The starting design was a 64-residue minibinder modelled against the mycobacterial lipoprotein LpqT.

Target sequence: MGVSGEQIPLDKLTDIAVTLPRPPGWTTYSNSNFSPGTEVIAKNDTYPTAMVIVFKLSGNFDVGEALQHASADAEVSKNFTKLNSSNADFGGFPSSMIEGSYDLNGKRLHSYNRVVIPVTAAPTFQRYLVQLTVTTLADQAAAASDDVESIIKGFTVALK

Starting binder sequence: MTREELKKYLEDVINSKKDYSDAIVSDAKDALKLLEEHPEISAELIGAYFESKSSVSNFDFIDN

Predicted structure:
Amino acid sequence: MGVSGEQIPLDKLTDIAVTLPRPPGWTTYSNSNFSPGTEVIAKNDTYPTAMVIVFKLSGNFDVGEALQHASADAEVSKNFTKLNSSNADFGGFPSSMIEGSYDLNGKRLHSYNRVVIPVTAAPTFQRYLVQLTVTTLADQAAAASDDVESIIKGFTVALK
Amino acid sequence: MTREELKKYLEDVINSKKDYSDAIVSDAKDALKLLEEHPEISAELIGAYFESKSSVSNFDFIDN
Repeated sequence: MGVSGEQIPLDKLTDIAVTLPRPPGWTTYSNSNFSPGTEVIAKNDTYPTAMVIVFKLSGNFDVGEALQHASADAEVSKNFTKLNSSNADFGGFPSSMIEGSYDLNGKRLHSYNRVVIPVTAAPTFQRYLVQLTVTTLADQAAAASDDVESIIKGFTVALK
Repeated sequence: MTREELKKYLEDVINSKKDYSDAIVSDAKDALKLLEEHPEISAELIGAYFESKSSVSNFDFIDN
């Protein structure tokens, strides 16, 4: 029996709170055609972008293996160069973060990827997977750094 | 990436089902629908959405 993930509209999450800050000049893409549990922001309909994706998890799984899979998946990108990583808890929850640069479709990209697996209190012990991805073109990273930093520092995952 | 390039990429994912999990194929179908129905959303943003979602939607990692 594996794990499954259900995507629930963010405004219907009653037991966890996820915050994605939006810097001035960024647009929220609240178009209903992105899947439930997804929030997308971008500047000028292109990079830099930030995305939150939330899955409500069910089934049996090893949290450590799930986090290792998420970080390993980032590292298989073409010509990946790791700039930073962490397996420290985030907001009191198991988490994995990897930041690096890689090649995609003739462009050099820089990404920050954090996966958090919160769990609610007894008796439900409901688990979620929450992913934040912040992506820039590598040559715009310096110019976008204040905005990117404000997103990363303001991103939170907490129990209600 | 142009819309035509993204469309071909997503179609290749869908048609190569034995190389991709059902979840990733489903993500590609969702992205293709966005591309076809929402000309106001750039191919770069739709492609970034697909890449981000597909990196975490495959839950086979605990069925080792």

The binder's third helix lay across the target's strands, with binder L45, Y49, S52, K53 and V56 facing them. Binder L34 and H38 met the target loop around N33, binder S42 and E44 reached target D45 and T46, and the binder's C-terminal loop lay near target V3, F55 and H69. All structures and outcomes were computed, with the effect of each change inferred from a predicted complex rather than measured. Each mutant was built on and compared with the incumbent, the best design up to that point.

For F59L/F61H, the prediction was much weaker binding. Binder F59 had rested on target V3, G5, F55 and L57, and binder F61 on target H69. The mutant could not be placed reliably, so its contacts were unknown. Reduced hydrophobic bulk in the C-terminal loop was a possible cause, but the two changes could not be separated.

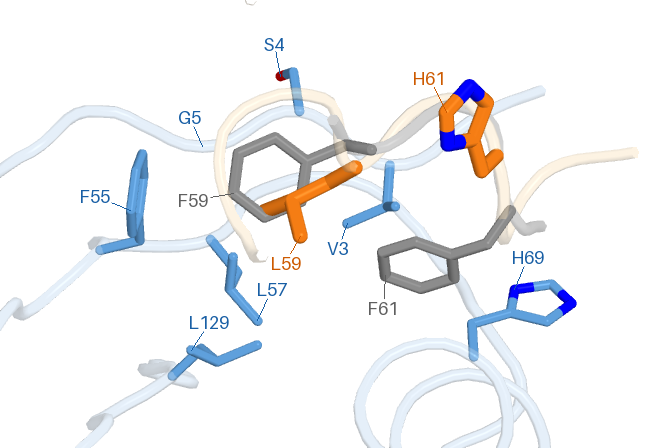
F59L/F61H near target V3, F55, L57 and H69, with old side chains in gray, new ones in orange and target residues in blue. Only one of the repeated predictions is pictured each time, with dashes for its possible hydrogen bonds; some don't hold up in repeat predictions, and the text doesn't count them.

The predicted consequence of Y49A was weakened binding. In helix 3, the tyrosine had lain against target F34, T38 and M51 and hydrogen-bonded to target S35. Alanine retained only the F34 contact, and the binder shifted. A methyl group was presumably too small to cover this largely hydrophobic surface.

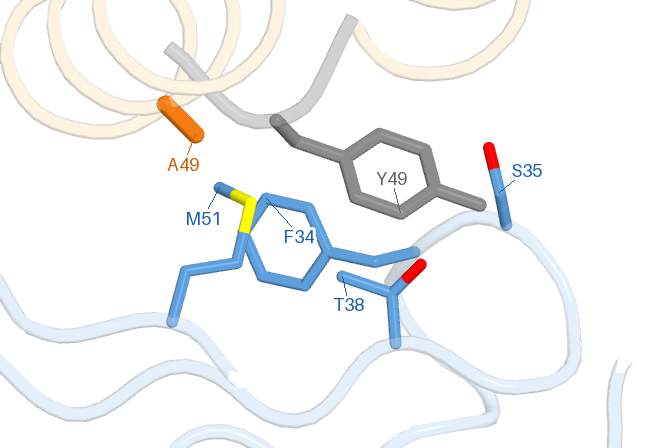
Y49A with target F34, S35, T38 and M51.

Bearing K53F, the binder was expected to bind less strongly. The lysine, one turn further along helix 3, had hydrogen-bonded to target Q7 and S35 while touching target I53 and F55. Phenylalanine kept only I53, and the binder moved. The site appeared to need a polar group that a purely hydrocarbon ring could not supply.

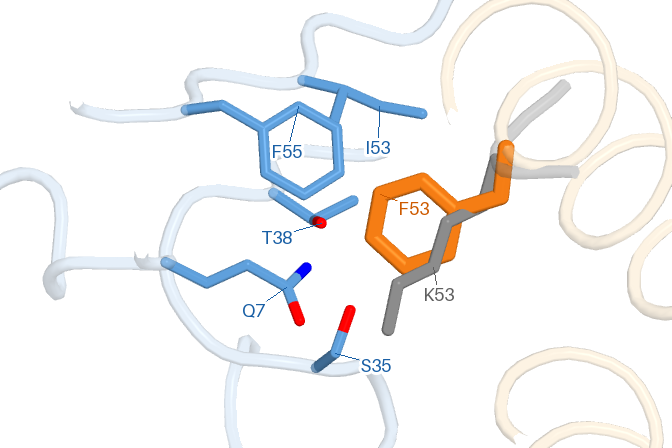
K53F with target Q7, S35, I53 and F55.

The E44K mutant was modelled as a worse binder than the incumbent. Near the start of helix 3, the glutamate had formed a salt bridge with target K107, hydrogen-bonded to target T46 and leaned on target Y47. Lysine only grazed target D45 and T46 in a shifted pose. Reversing the charge probably replaced attraction to K107 with repulsion.

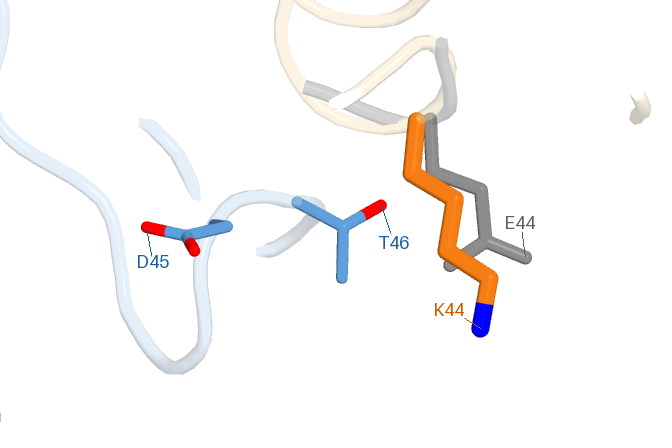
E44K near target D45 and T46, with the old binder overlaid on the new pose.

All told, S42F was predicted to bind far more weakly. The serine, in the loop preceding helix 3, had hydrogen-bonded to target D45 through both its backbone and its side chain. No dependable arrangement emerged for the mutant. A bulky ring lacking a hydroxyl may have been incompatible with this close polar contact.

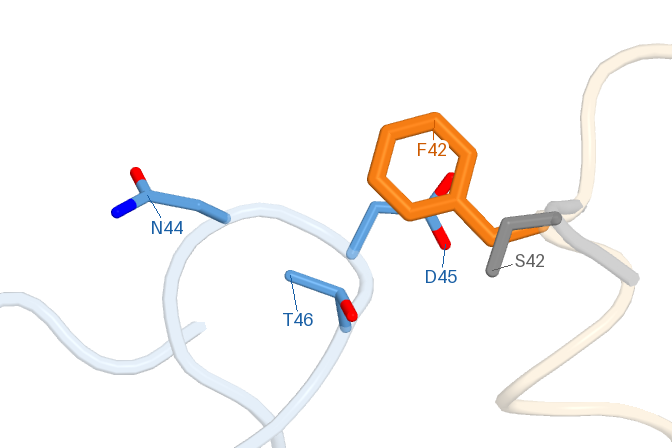
S42F near target N44, D45 and T46, with the mutant overlaid on the earlier design's pose.

In short, F61L was likely to worsen binding. The leucine left target H69, against which the phenylalanine had rested, for target V3, A66 and the target's own F61. Binder F59 took over H69, while binder Y49 and S52 lost hydrogen bonds. The new local contacts apparently did not compensate for these wider losses.

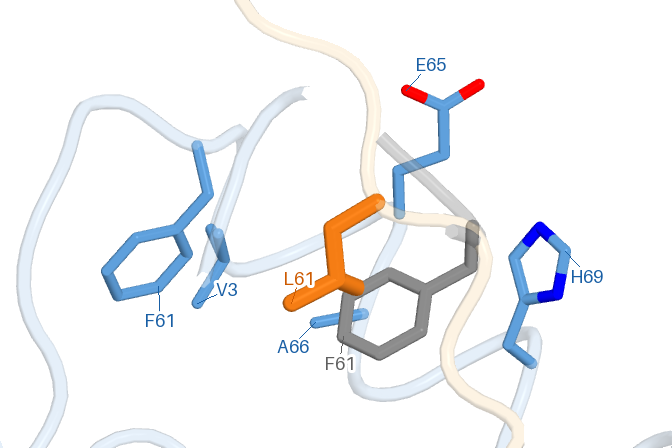
F61L with target V3, F61, A66 and H69.

D30E resulted in strengthened binding in the prediction. The aspartate in helix 2 had made no consistent contact, whereas glutamate hydrogen-bonded to the side chain and backbone of target S35. One extra methylene plausibly brought the carboxylate within reach. D30E was carried forward.

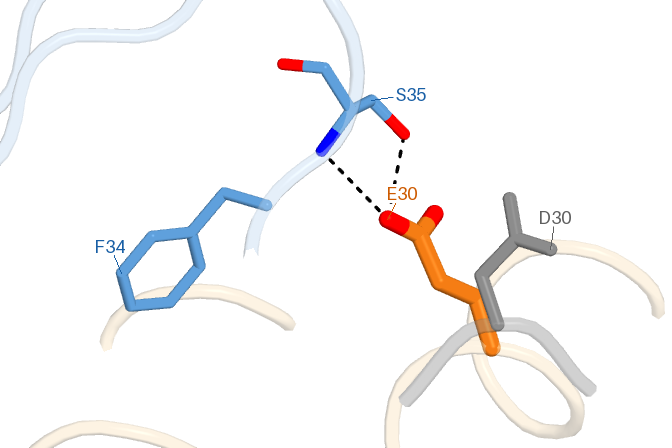
D30E with target F34 and S35.

With S52V, the binder was computed to bind more strongly. The serine in helix 3 had hydrogen-bonded to target Q131 and T133. Valine instead sat against target M51 and T133, suggesting that nonpolar packing was worth more here than those bonds. The binder also shifted, with its A48 reaching target Y47 and its F59 now lying on target H69, A70 and L129. The incumbent became D30E/S52V.

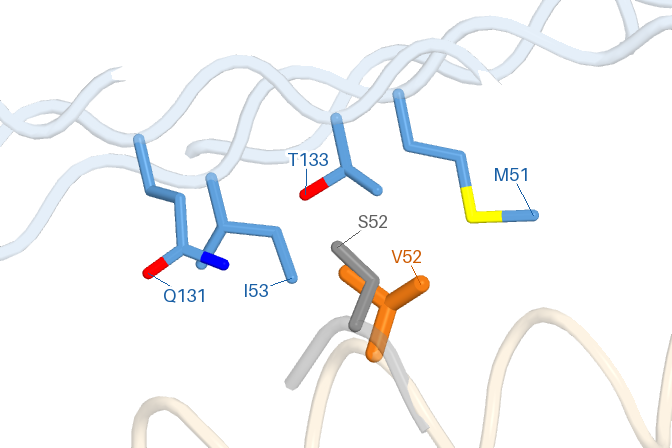
S52V with target M51, Q131 and T133.

Relative to that incumbent, F59Y was a worse predicted binder. Tyrosine preserved the loop's contacts with target H69, A70 and L129 and added a hydrogen bond to target Q131. Elsewhere, binder H38 lost its hydrogen bond to target N33, and binder K53 lost contact with target I53. The local contacts alone did not explain the decline.

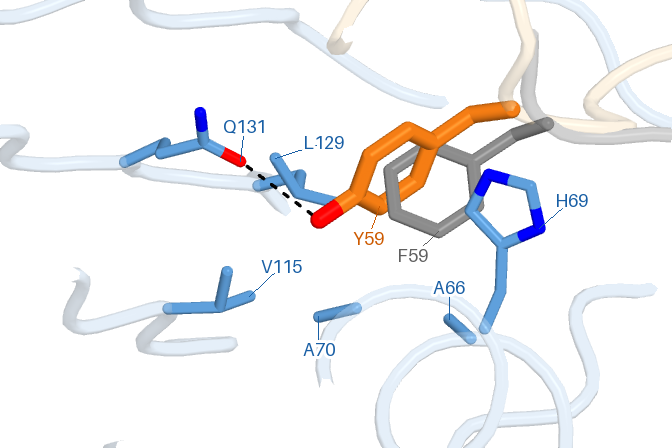
F59Y with target H69, A70, L129 and Q131.

Overall, S42K was expected to bind more weakly. Lysine touched target D45 and hydrogen-bonded to the backbone of target N44, but the serine's hydrogen bonds to D45 disappeared. Together with S42F, this suggested that a small hydroxyl-bearing residue suited the loop better than a large one, even one opposite in charge to D45.

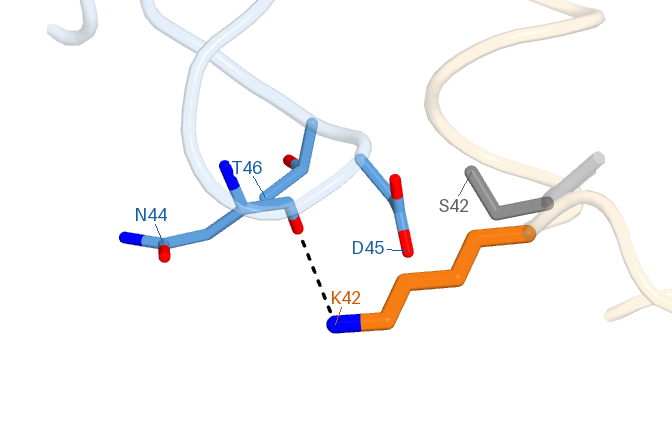
S42K with target N44, D45 and T46.

The forecast for H38L was much worse binding. The histidine, in the loop after helix 2, had hydrogen-bonded to target N33. Leucine could not do so and settled against target F34, while binder L34 also lost contact with N33. Losing this polar link probably contributed, although the contacts did not fully account for so large a drop.

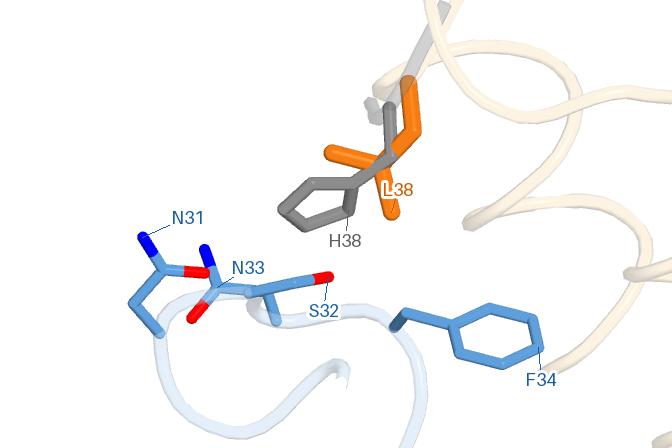
H38L with target N33 and F34.

The modelled consequence of K53H was preserved binding. Histidine reproduced the lysine's hydrogen bonds to target Q7 and S35 and its contact with target I53. Set beside K53F, this implied that a ring was acceptable if it could form hydrogen bonds. The incumbent kept its lysine.

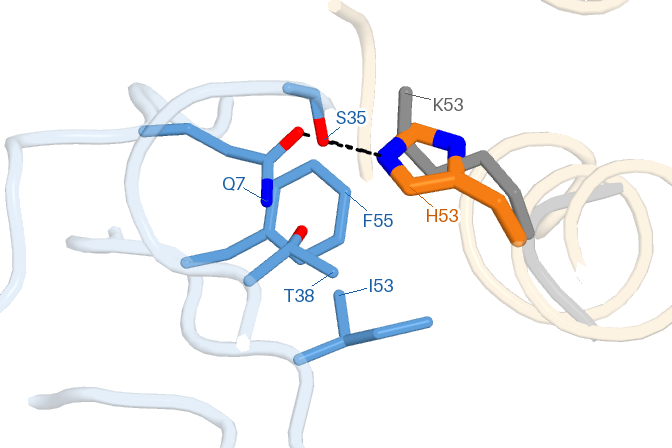
K53H with target Q7, S35 and I53.

Carrying Y49L/D63Y, the binder was predicted to bind far less strongly. Leucine maintained the tyrosine's contacts with target F34 and M51 and added target V40. In the C-terminal loop, the aspartate had only brushed target V3, and its replacement only brushed target F55. Binder E30, L34 and H38 lost interactions with the target loop spanning N33 to S35. That loosening may have mattered, but neither change could be assigned the loss.

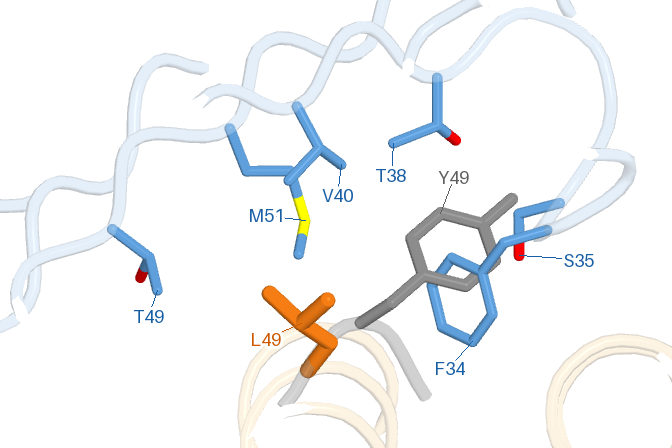
Y49L with target F34, V40 and M51.

The F59Y/I62W mutant was computed to be a better binder than the incumbent. Binder I62 had touched only target F55, whereas tryptophan spread over target V3, S4, G5, F55 and L57. Binder Y59 lay against target A70 and D73 and hydrogen-bonded to target Q131, while binder E30 drew away from target S35. Because F59Y alone had been unfavorable, the gain appeared to require the broad indole ring, either by itself or in concert with the tyrosine. Both changes were retained, giving D30E/S52V/F59Y/I62W.

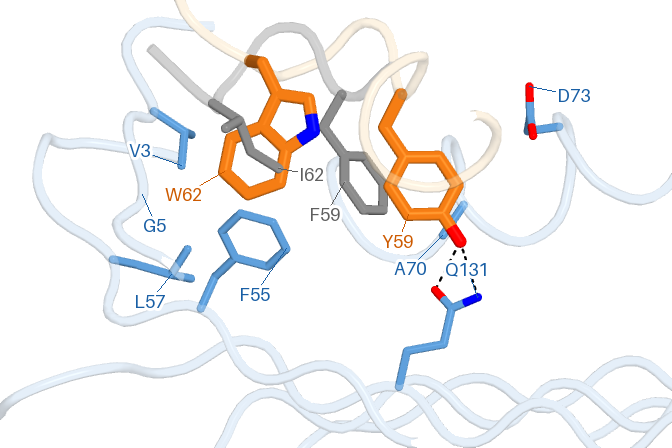
F59Y/I62W with target V3, G5, F55, L57, A70, D73 and Q131.

On balance, A48S/Y59F was expected to bind more weakly. In helix 3, the alanine had rested on target Y47, whereas serine made only glancing contact with target Y47 and M51. Phenylalanine gave up target A70, D73 and the Q131 hydrogen bond, moving to the surface around target V3, F55 and L57 that binder W62 had covered in the incumbent. Poorer packing at position 48 or competition between the rings could each have been responsible.

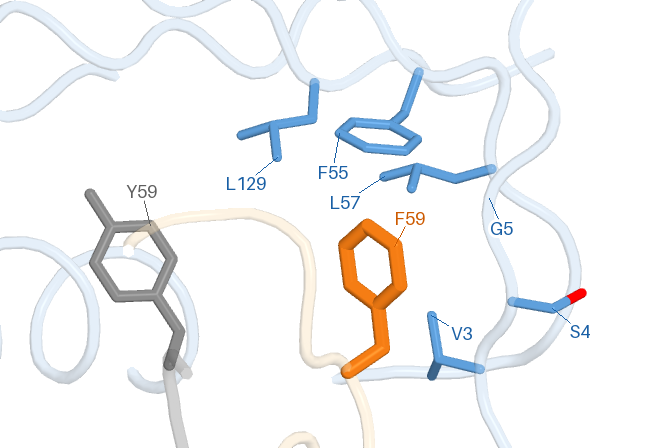
Y59F near target V3, F55, L57 and L129, with the old binder overlaid on the new pose.

Put briefly, V52N was likely to weaken binding. Asparagine touched target M51 and T133 as valine had, but placed an amide there without forming a hydrogen bond to the target. Binder I41 and I46 also lost contact with target F34. Valine had thus outperformed both serine and asparagine, consistent with a nonpolar preference.

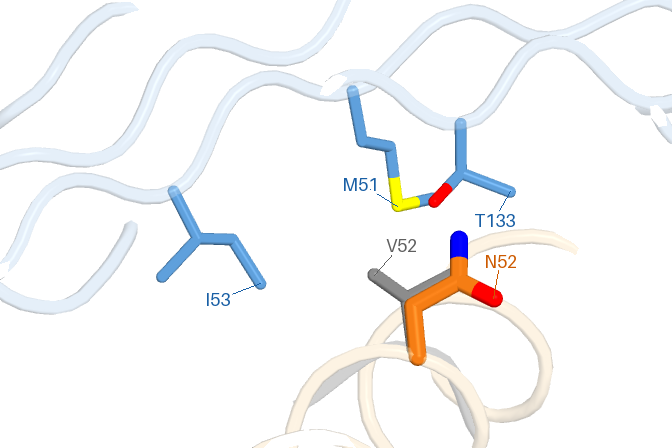
V52N with target M51 and T133.

E30K had essentially no effect on predicted binding. By this stage the glutamate only skimmed target S35 and P36, and lysine made no lasting contact. Tolerance of the charge reversal suggested that the earlier benefit of glutamate depended on a contact that had since faded. The incumbent kept E30.

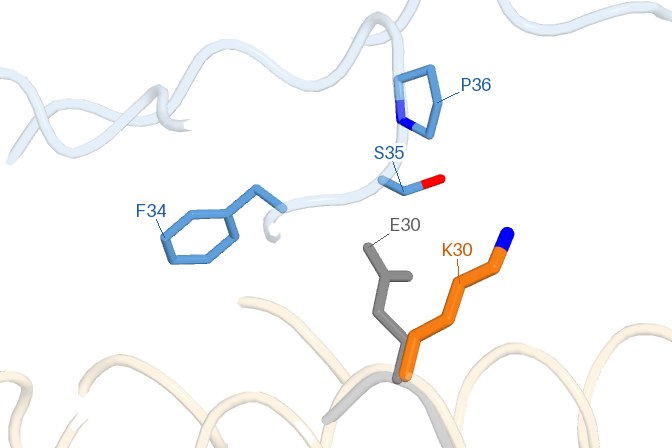
E30K near target S35 and P36.

Bearing E40T, the binder was modelled to bind with about the same strength. In the loop before helix 3, both glutamate and threonine made only marginal contact with target D45, so the position appeared peripheral. New hydrogen bonds elsewhere, including one from binder S55 to target D73, brought no evident gain. The change was not adopted.

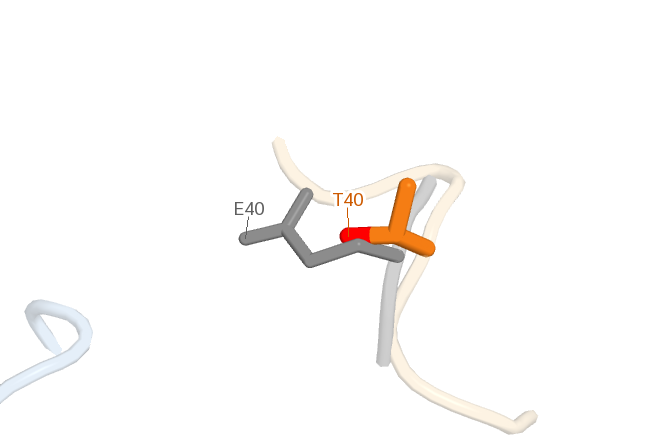
E40T, with no target residue close enough to be drawn.

The best design overall was D30E/S52V/F59Y/I62W. Its interface was modelled with confidence, and it was predicted to bind far better than the starting design.

Final binder sequence: MTREELKKYLEDVINSKKDYSDAIVSDAKEALKLLEEHPEISAELIGAYFEVKSSVSNYDFWDN

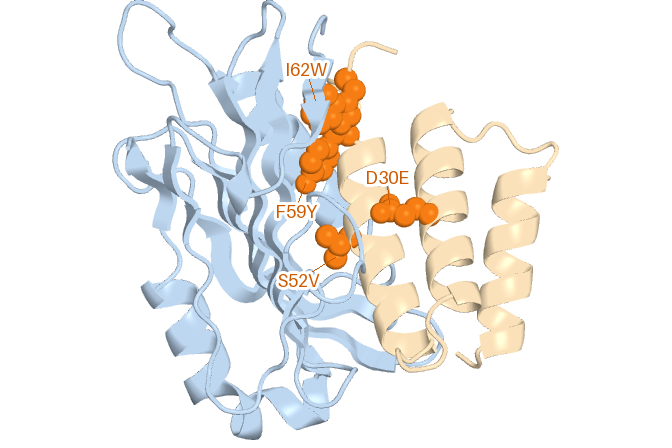
The final complex, with the target in pale blue, the binder in pale orange and side chains differing from the start as orange spheres.

The predictions favored a binder helix combining hydrophobic packing with precisely placed polar groups. Along helix 3, they preferred a large aromatic residue at binder position 49 over target F34 and M51, a compact nonpolar one at 52 against target M51 and T133, and lysine or histidine at 53 for hydrogen bonding near target Q7. Ahead of these, they favored serine at 42 beside target D45 and an acid at 44 opposite target K107. In the C-terminal loop, they favored phenylalanine at 61 and tryptophan at 62 over target V3, F55 and L57, with tyrosine at 59 succeeding only alongside that tryptophan. Histidine was preferred to leucine at 38, although its bond to target N33 did not persist in the final model, and positions 30 and 40 were ultimately tolerant of the changes tried. The predictions disfavored bulk at 42, positive charge at 44, truncation at 49, polar residues at 52 and a purely hydrophobic ring at 53.